Client: A tryptophan sits on a strand at this site of the target, a clostridial Smr domain-containing protein. How does my nanobody meet it?

Target: MNAGIWELDLHGKNVLQAKQEVDAALKKADSSVYRLRIIHGFHGGTGIRSMLQEEYSYGREPKVKRIQGGVNPGITELVLRDY

Starting nanobody: QVQLVESGGGSVQAGGSLRLSCAASGNVSTVFAYGWFRQAPGKEREGVAALIKSDGATYYADSVKGRFTVSLDNAKNTVYLQMNSLKPEDTALYYCAALLLSLRLGPLRPQVYDYWGQGTQVTVSA

Consultant: Through CDR3. Numbering each chain sequentially, the binder's Leu103, Arg109, Gln111 and Val112 rest against that tryptophan, Trp6. The loop also pairs backbones with the target's Glu7 and Asp9 and reaches the helix carrying Glu21 to Lys28. Every structure and binding change here is a computational prediction, not an observation.

Client: Is Asp114→Asn harmful or helpful as a first trial?

Consultant: Very harmful, the predictions say. The binder's Asp114 forms a salt bridge with the target's Lys28. Asparagine has a similar shape but no charge, and the variant finds no reliable binding position, which suggests the charge matters. The starting design remains the incumbent, our best so far.

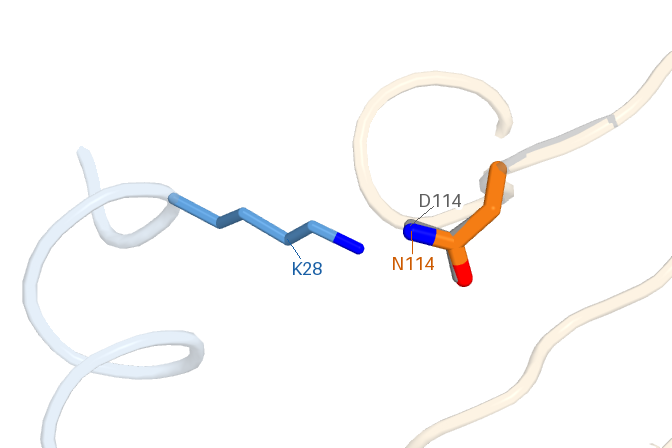
Asp114→Asn overlaid on the earlier pose beside Lys28, with the old side chain gray, the new one orange and the target blue. These views use one predicted model apiece and draw its polar contacts as dashes; the discussion ignores those that don't recur across predictions.

Client: Could Leu101→Gln give the binder a tighter hold?

Consultant: No, a far looser hold is predicted. Leucine lies against the target's helix at Glu21, Ala24, Ala25 and Lys28. Glutamine gains a hydrogen bond to Lys28 but leaves Glu21 and Ala25. Alanines and the carbon stems of longer residues probably suit a nonpolar partner better. Leucine stays.

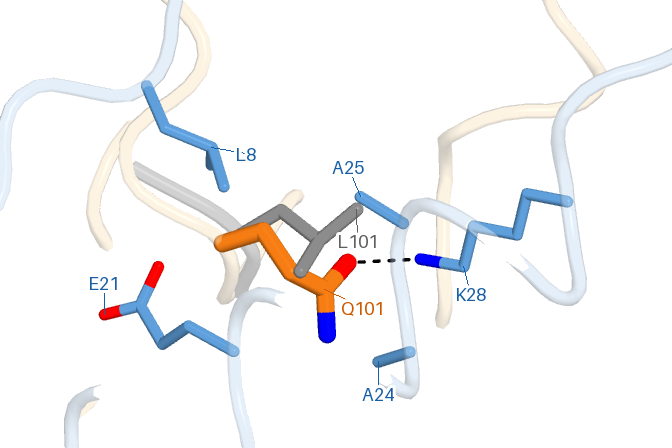
Leu101→Gln beside the target's Glu21, Ala24, Ala25 and Lys28.

Client: Does Val28→Thr + Phe32→Asn + Arg109→His + Gln111→Asn strengthen binding?

Consultant: Yes, predicted binding strengthens, making this the incumbent. The CDR1 replacements have no lasting target contact before or after. His109 still packs on the target's Trp6, and trades arginine's hydrogen bond to the Ala3 backbone for bonds to Asp30 and Ser32. Asn111 bonds to Asp30, where glutamine touched Trp6 and the Lys28 backbone. The binder's Leu105 also gains a backbone bond with Glu7, while Leu101 loses Ala24. This trial cannot divide the credit.

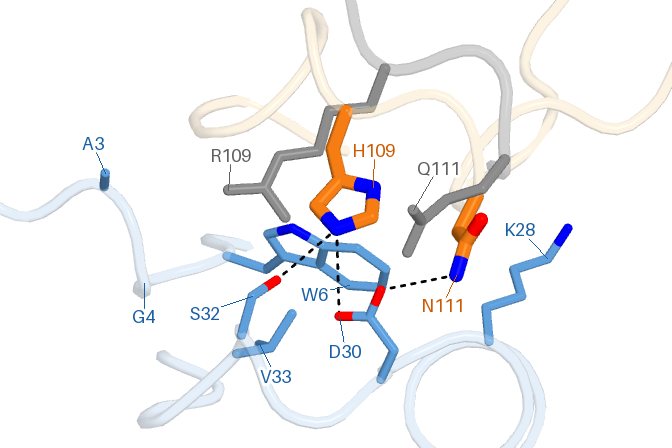
Arg109→His + Gln111→Asn near the target's Trp6, Lys28, Asp30 and Ser32.

Client: Does Pro107→Leu improve recognition of the target?

Consultant: Yes, modelled recognition improves, and we carry it forward. Neither residue steadily touches the target, and the binder's Asn111 loses its bond to Asp30, so contacts do not explain the gain. Removing proline may let CDR3 settle differently.

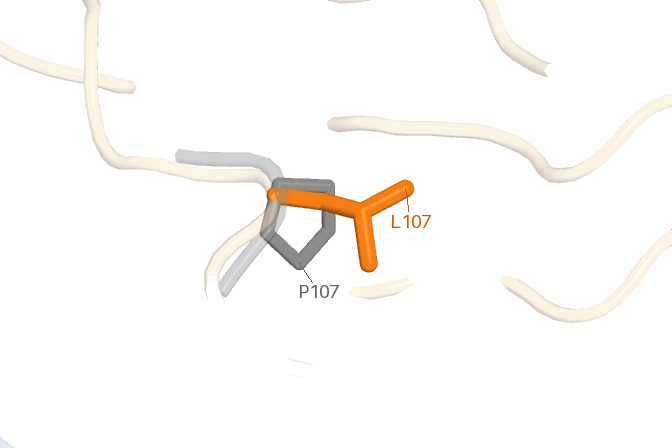
Pro107→Leu, with no target residue close enough to draw.

Client: Would Leu101→Tyr + Ser102→His + Leu105→Lys + Asp114→Gln hurt or help?

Consultant: It is predicted to hurt badly, with no dependable pose, so we drop it. The binder's small Ser102 hydrogen-bonds to the target's Lys13 and Glu21 while pairing backbones with Asp9, and histidine may not fit there. Tyrosine adds bulk at the helix, lysine adds charge beside Glu7, and glutamine removes the charge facing Lys28. No single cause is isolated.

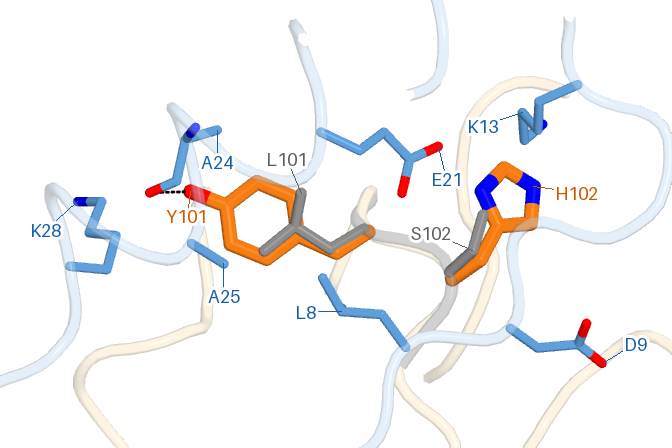
Ser102→His + Leu101→Tyr near the target's Asp9, Lys13, Glu21 and Ala25.

Client: Could Ile52→Leu + Leu105→Arg + Asn111→Ser + Val112→Leu tighten the hold?

Consultant: No, the computed hold is much looser, and the incumbent stands. Arg105 makes a salt bridge with the target's Glu7, but loses leucine's backbone bond there and approaches the like-charged Arg37. Ser111 only grazes Lys28, whose backbone asparagine bonds to in the incumbent. Leu112 keeps valine's contacts, and position 52 in CDR2 stays off the interface. The binder's His109 also lets go of Trp6, Asp30 and Ser32, so the damage may be spread along the loop.

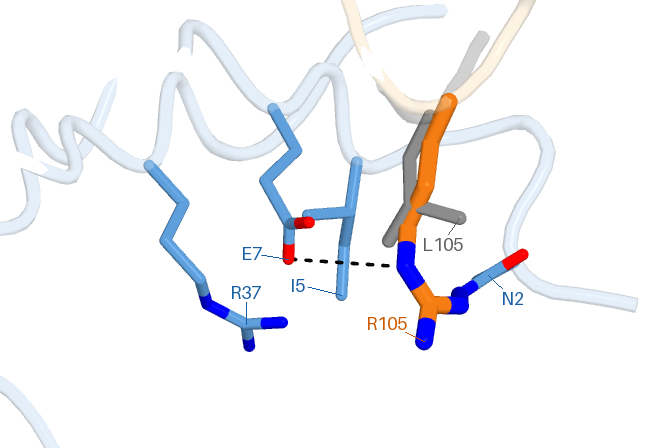
Leu105→Arg near the target's Asn2, Glu7 and Arg37.

Client: Does Leu99→Asn strengthen the binder's grip?

Consultant: Yes, the predicted grip is stronger, and this becomes the incumbent. This CDR3 position makes no steady target contact with either side chain. The binder's Leu101 regains the target's Ala24, while Val112 loses a backbone hydrogen bond to Lys28. An indirect effect on loop shape is plausible, but the contacts do not settle it.

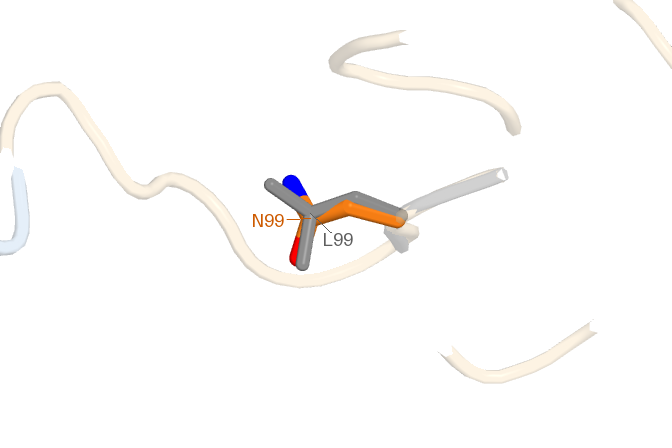
Leu99→Asn, with no target residue near enough to show.

Client: Is the target better recognized with Leu101→Arg + Leu103→Arg + Leu105→Ala + Val112→Ala?

Consultant: No, predicted recognition worsens sharply, with no trustworthy pose, so none is kept. These nonpolar binder residues cover, respectively, the target's helix, Leu8, Glu7 and Trp6. Arginines would bring charge onto greasy surface near Lys28, and alanines would cover less. Any of that could contribute.

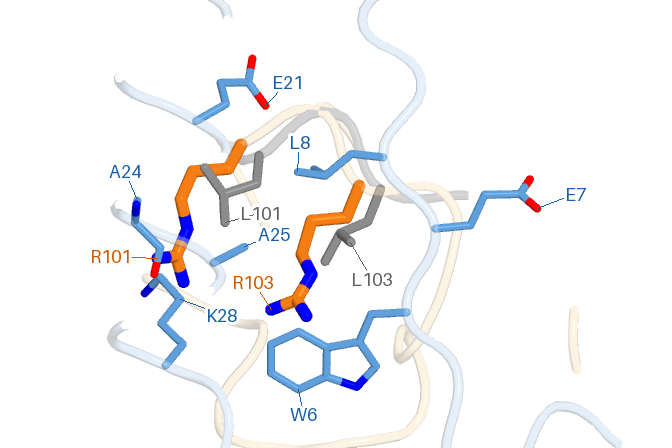
Leu101→Arg + Leu103→Arg overlaid on the earlier pose, near the target's Trp6, Leu8, Ala25 and Lys28.

Client: Is Ser102→Phe + Arg104→Ile + Asn111→Gln + Asp114→Glu harmful or helpful?

Consultant: Very harmful, by prediction. No convincing pose emerges, and the incumbent stays. Phenylalanine cannot make serine's side-chain bonds to the target's Lys13 and Glu21, and isoleucine removes a positive charge beside Asp9. The other replacements lengthen side chains that meet Lys28. With so much changed, we cannot tell whether glutamate alone could serve at 114.

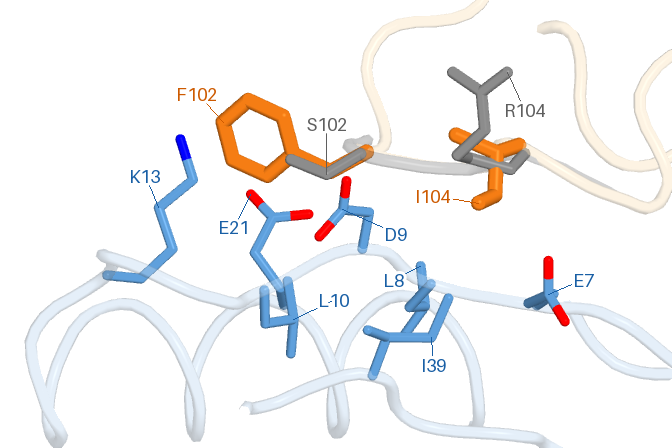
Ser102→Phe + Arg104→Ile near the target's Glu7, Asp9, Lys13 and Glu21.

Client: Could Leu101→Phe give a tighter hold?

Consultant: No, the modelled hold is looser, so leucine remains. The ring keeps the target's Ala25 and Lys28 and reaches Leu8, but leaves Glu21 and Ala24. The binder's Leu103 picks up Trp6, without making up the loss. Taken with the glutamine trial, this suggests that shape matters here as well as nonpolar character.

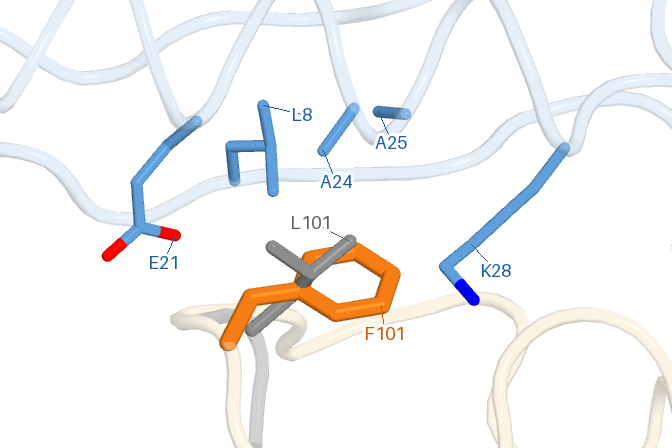
Leu101→Phe among the target's Leu8, Glu21, Ala24, Ala25 and Lys28.

Client: Does Leu105→Pro strengthen binding?

Consultant: No, computed binding gets far weaker, and we discard it. Proline still touches the target's Glu7, but the backbone hydrogen bond disappears, and the binder's Asn111 comes away from Lys28. Proline has no backbone NH to donate and restricts the chain, so it probably disrupts pairing with the target's strand.

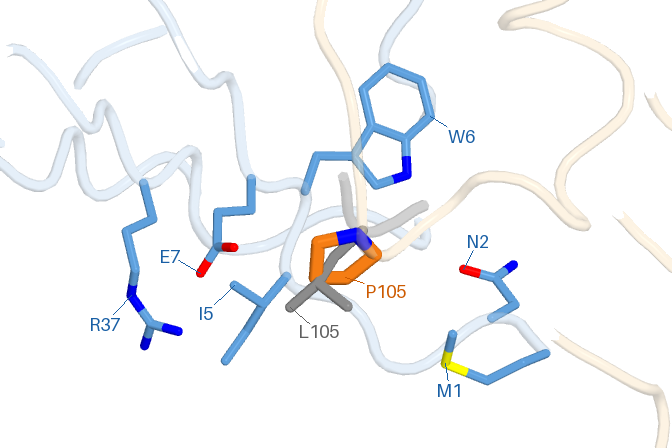
Leu105→Pro beside the target's Ile5, Trp6 and Glu7.

Client: Does Leu105→Lys confer better recognition?

Consultant: No, predicted recognition is essentially unaffected, and the incumbent stays. Lysine keeps both the packing and the backbone bond with the target's Glu7, despite lying near the positive Arg37. The backbone seems to count for more than the side chain here, and charge repulsion alone is unlikely to explain the earlier Arg105 combination.

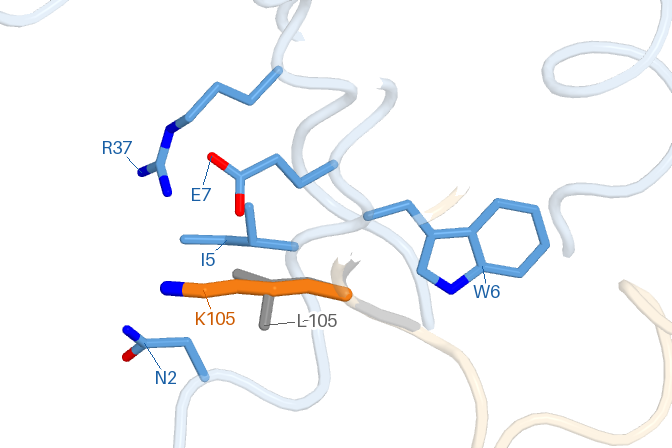
Leu105→Lys near the target's Glu7 and Arg37.

Client: Does Leu101→Ile + Leu103→Ile + Leu105→Val + Asn111→Gly do harm or good?

Consultant: A great deal of predicted harm, so it is set aside. Ile101 keeps the target's Ala25 and Lys28 but loses Glu21 and Ala24, as phenylalanine does. Gly111 gives up the bond to the Lys28 backbone and merely brushes Lys28 and Trp6. Ile103 adds Trp6 to its Leu8 contact, and Val105 preserves the Glu7 contacts. Positions 101 and 111 are the likelier causes, though neither is isolated.

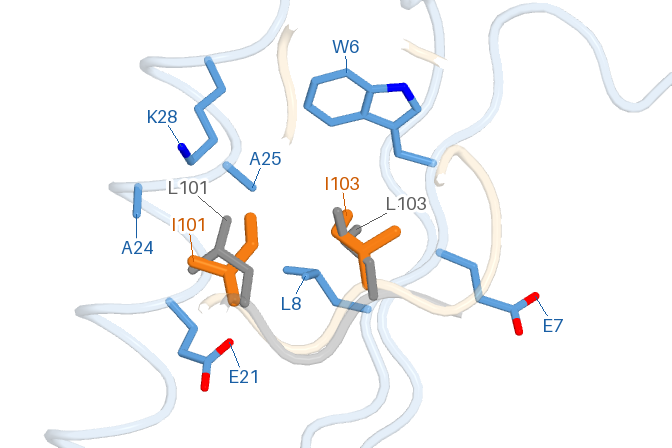
Leu101→Ile + Leu103→Ile near the target's Trp6, Leu8, Ala25 and Lys28.

Client: Could Leu105→Ile tighten the hold?

Consultant: No, the expected hold stays similar, and we keep leucine. Isoleucine retains the backbone bond and packing with the target's Glu7 and adds contact with Asn2, while the binder's Ser102 loses its bond to Lys13. Again, position 105 appears tolerant when the backbone pairing survives.

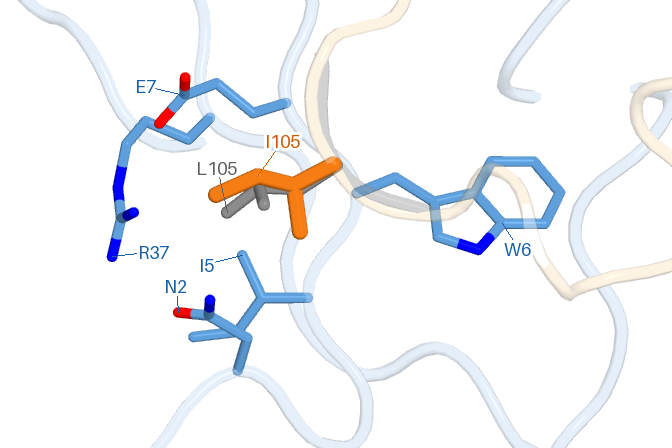
Leu105→Ile near the target's Asn2, Ile5 and Glu7.

Client: Does going back with His109→Arg strengthen binding?

Consultant: No, predicted binding is much weaker, so histidine stays. Arginine keeps a bond to the target's Ser32 and reaches the Ala3 backbone again, but loses Trp6 and Asp30. The binder's Asn111 shifts its packing from Lys28 to Trp6. This isolates histidine's value in the incumbent, probably because its compact ring can lie on tryptophan while bonding to the nearby loop.

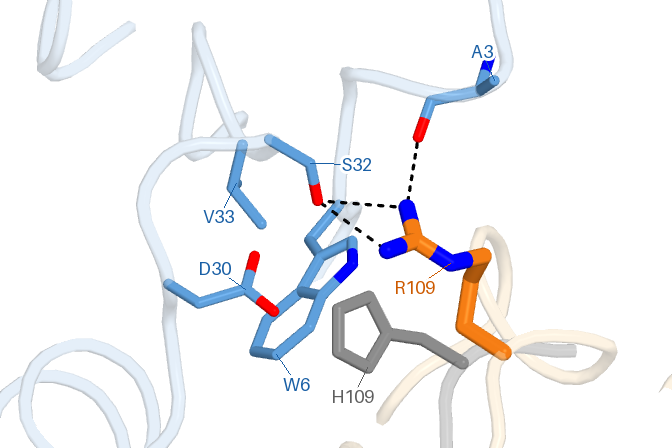
His109→Arg near the target's Ala3, Trp6, Asp30 and Ser32.

Client: Does Arg104→Lys improve recognition?

Consultant: No, computed recognition is about the same, and arginine remains. Lysine preserves the backbone bond with the target's Glu7 and the packing on Asp9, and adds packing on Glu7. Either long, positive side chain seems to suit this acidic stretch.

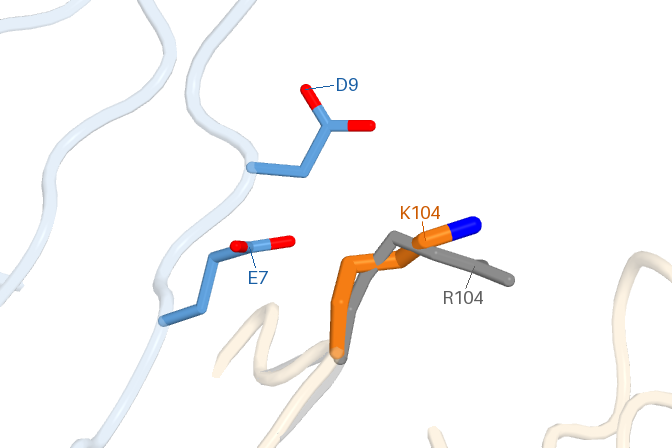
Arg104→Lys beside the target's Glu7 and Asp9.

Client: Is Ser102→Asn + Leu103→Phe + Arg104→Lys + Gly106→Asn harmful or helpful?

Consultant: Severely harmful, in the predictions, despite new contacts. Phe103 spreads from the target's Leu8 onto Trp6, Ala25 and Lys28, and Lys104 forms a salt bridge with Asp9. Asn106 bonds to the Ile5 backbone and packs on Trp6, both of which glycine only skims. But Asn102, though still paired with Asp9, loses serine's bonds to Lys13 and Glu21. The binder's Leu105 loses its Glu7 backbone bond, and Asn111 swaps packing on Lys28 for a bond to Asp30. Lys104 alone is neutral, so suspicion falls on the others, and the incumbent stands.

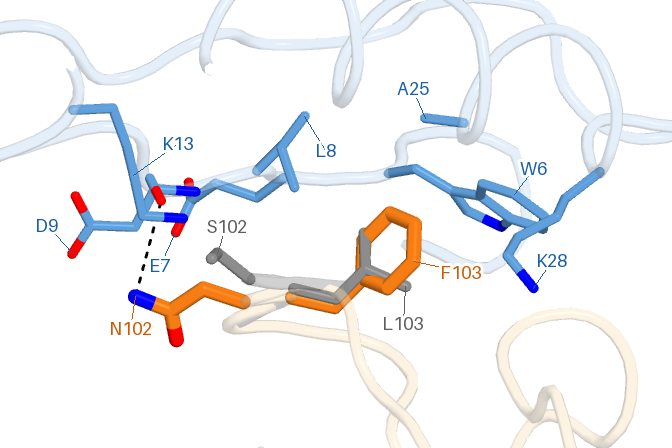
Ser102→Asn + Leu103→Phe near the target's Trp6, Leu8, Asp9, Lys13 and Lys28.

Client: Which design comes out best overall?

Consultant: The one carrying Val28→Thr + Phe32→Asn + Leu99→Asn + Pro107→Leu + Arg109→His + Gln111→Asn. It is predicted to bind far better than the start, with a confidently modelled interface.

Final nanobody: QVQLVESGGGSVQAGGSLRLSCAASGNTSTVNAYGWFRQAPGKEREGVAALIKSDGATYYADSVKGRFTVSLDNAKNTVYLQMNSLKPEDTALYYCAANLLSLRLGLLHPNVYDYWGQGTQVTVSA

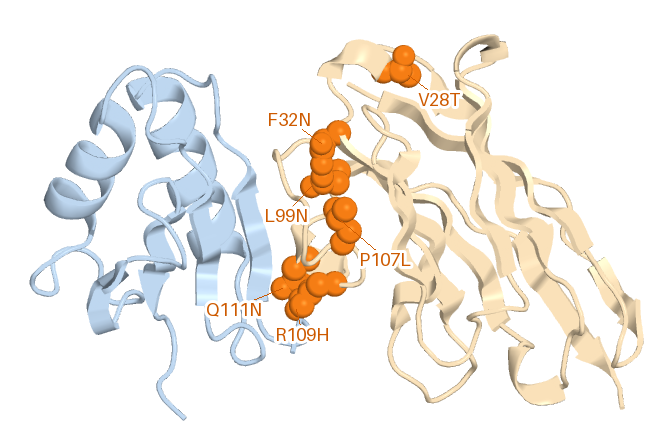
The final complex, with the target pale blue, the binder pale orange and side chains that differ from the start as orange spheres.

Client: So what does this target want from a binder?

Consultant: The predictions favor a CDR3 whose backbone pairs with the target's Asp9 and Glu7 through binder positions 102, 104 and 105. Position 104 takes arginine or lysine, and 105 takes leucine, isoleucine or lysine. They favor leucine at 101 against the helix, a negative aspartate at 114 facing Lys28, and histidine at 109 linking Trp6 to Asp30 and Ser32. Asn99 and Leu107 help without steady target contact.

The best design also keeps a small polar Ser102 by the target's Lys13 and Glu21, nonpolar Leu103 and Val112 on Leu8 and Trp6, and Asn111 at the Lys28 backbone, though these binder positions change only in combinations. The predictions argue against losing the charge at 114, polar or aromatic replacements at 101, proline at 105, arginine at 109, and adding contacts at the expense of the backbone pairing.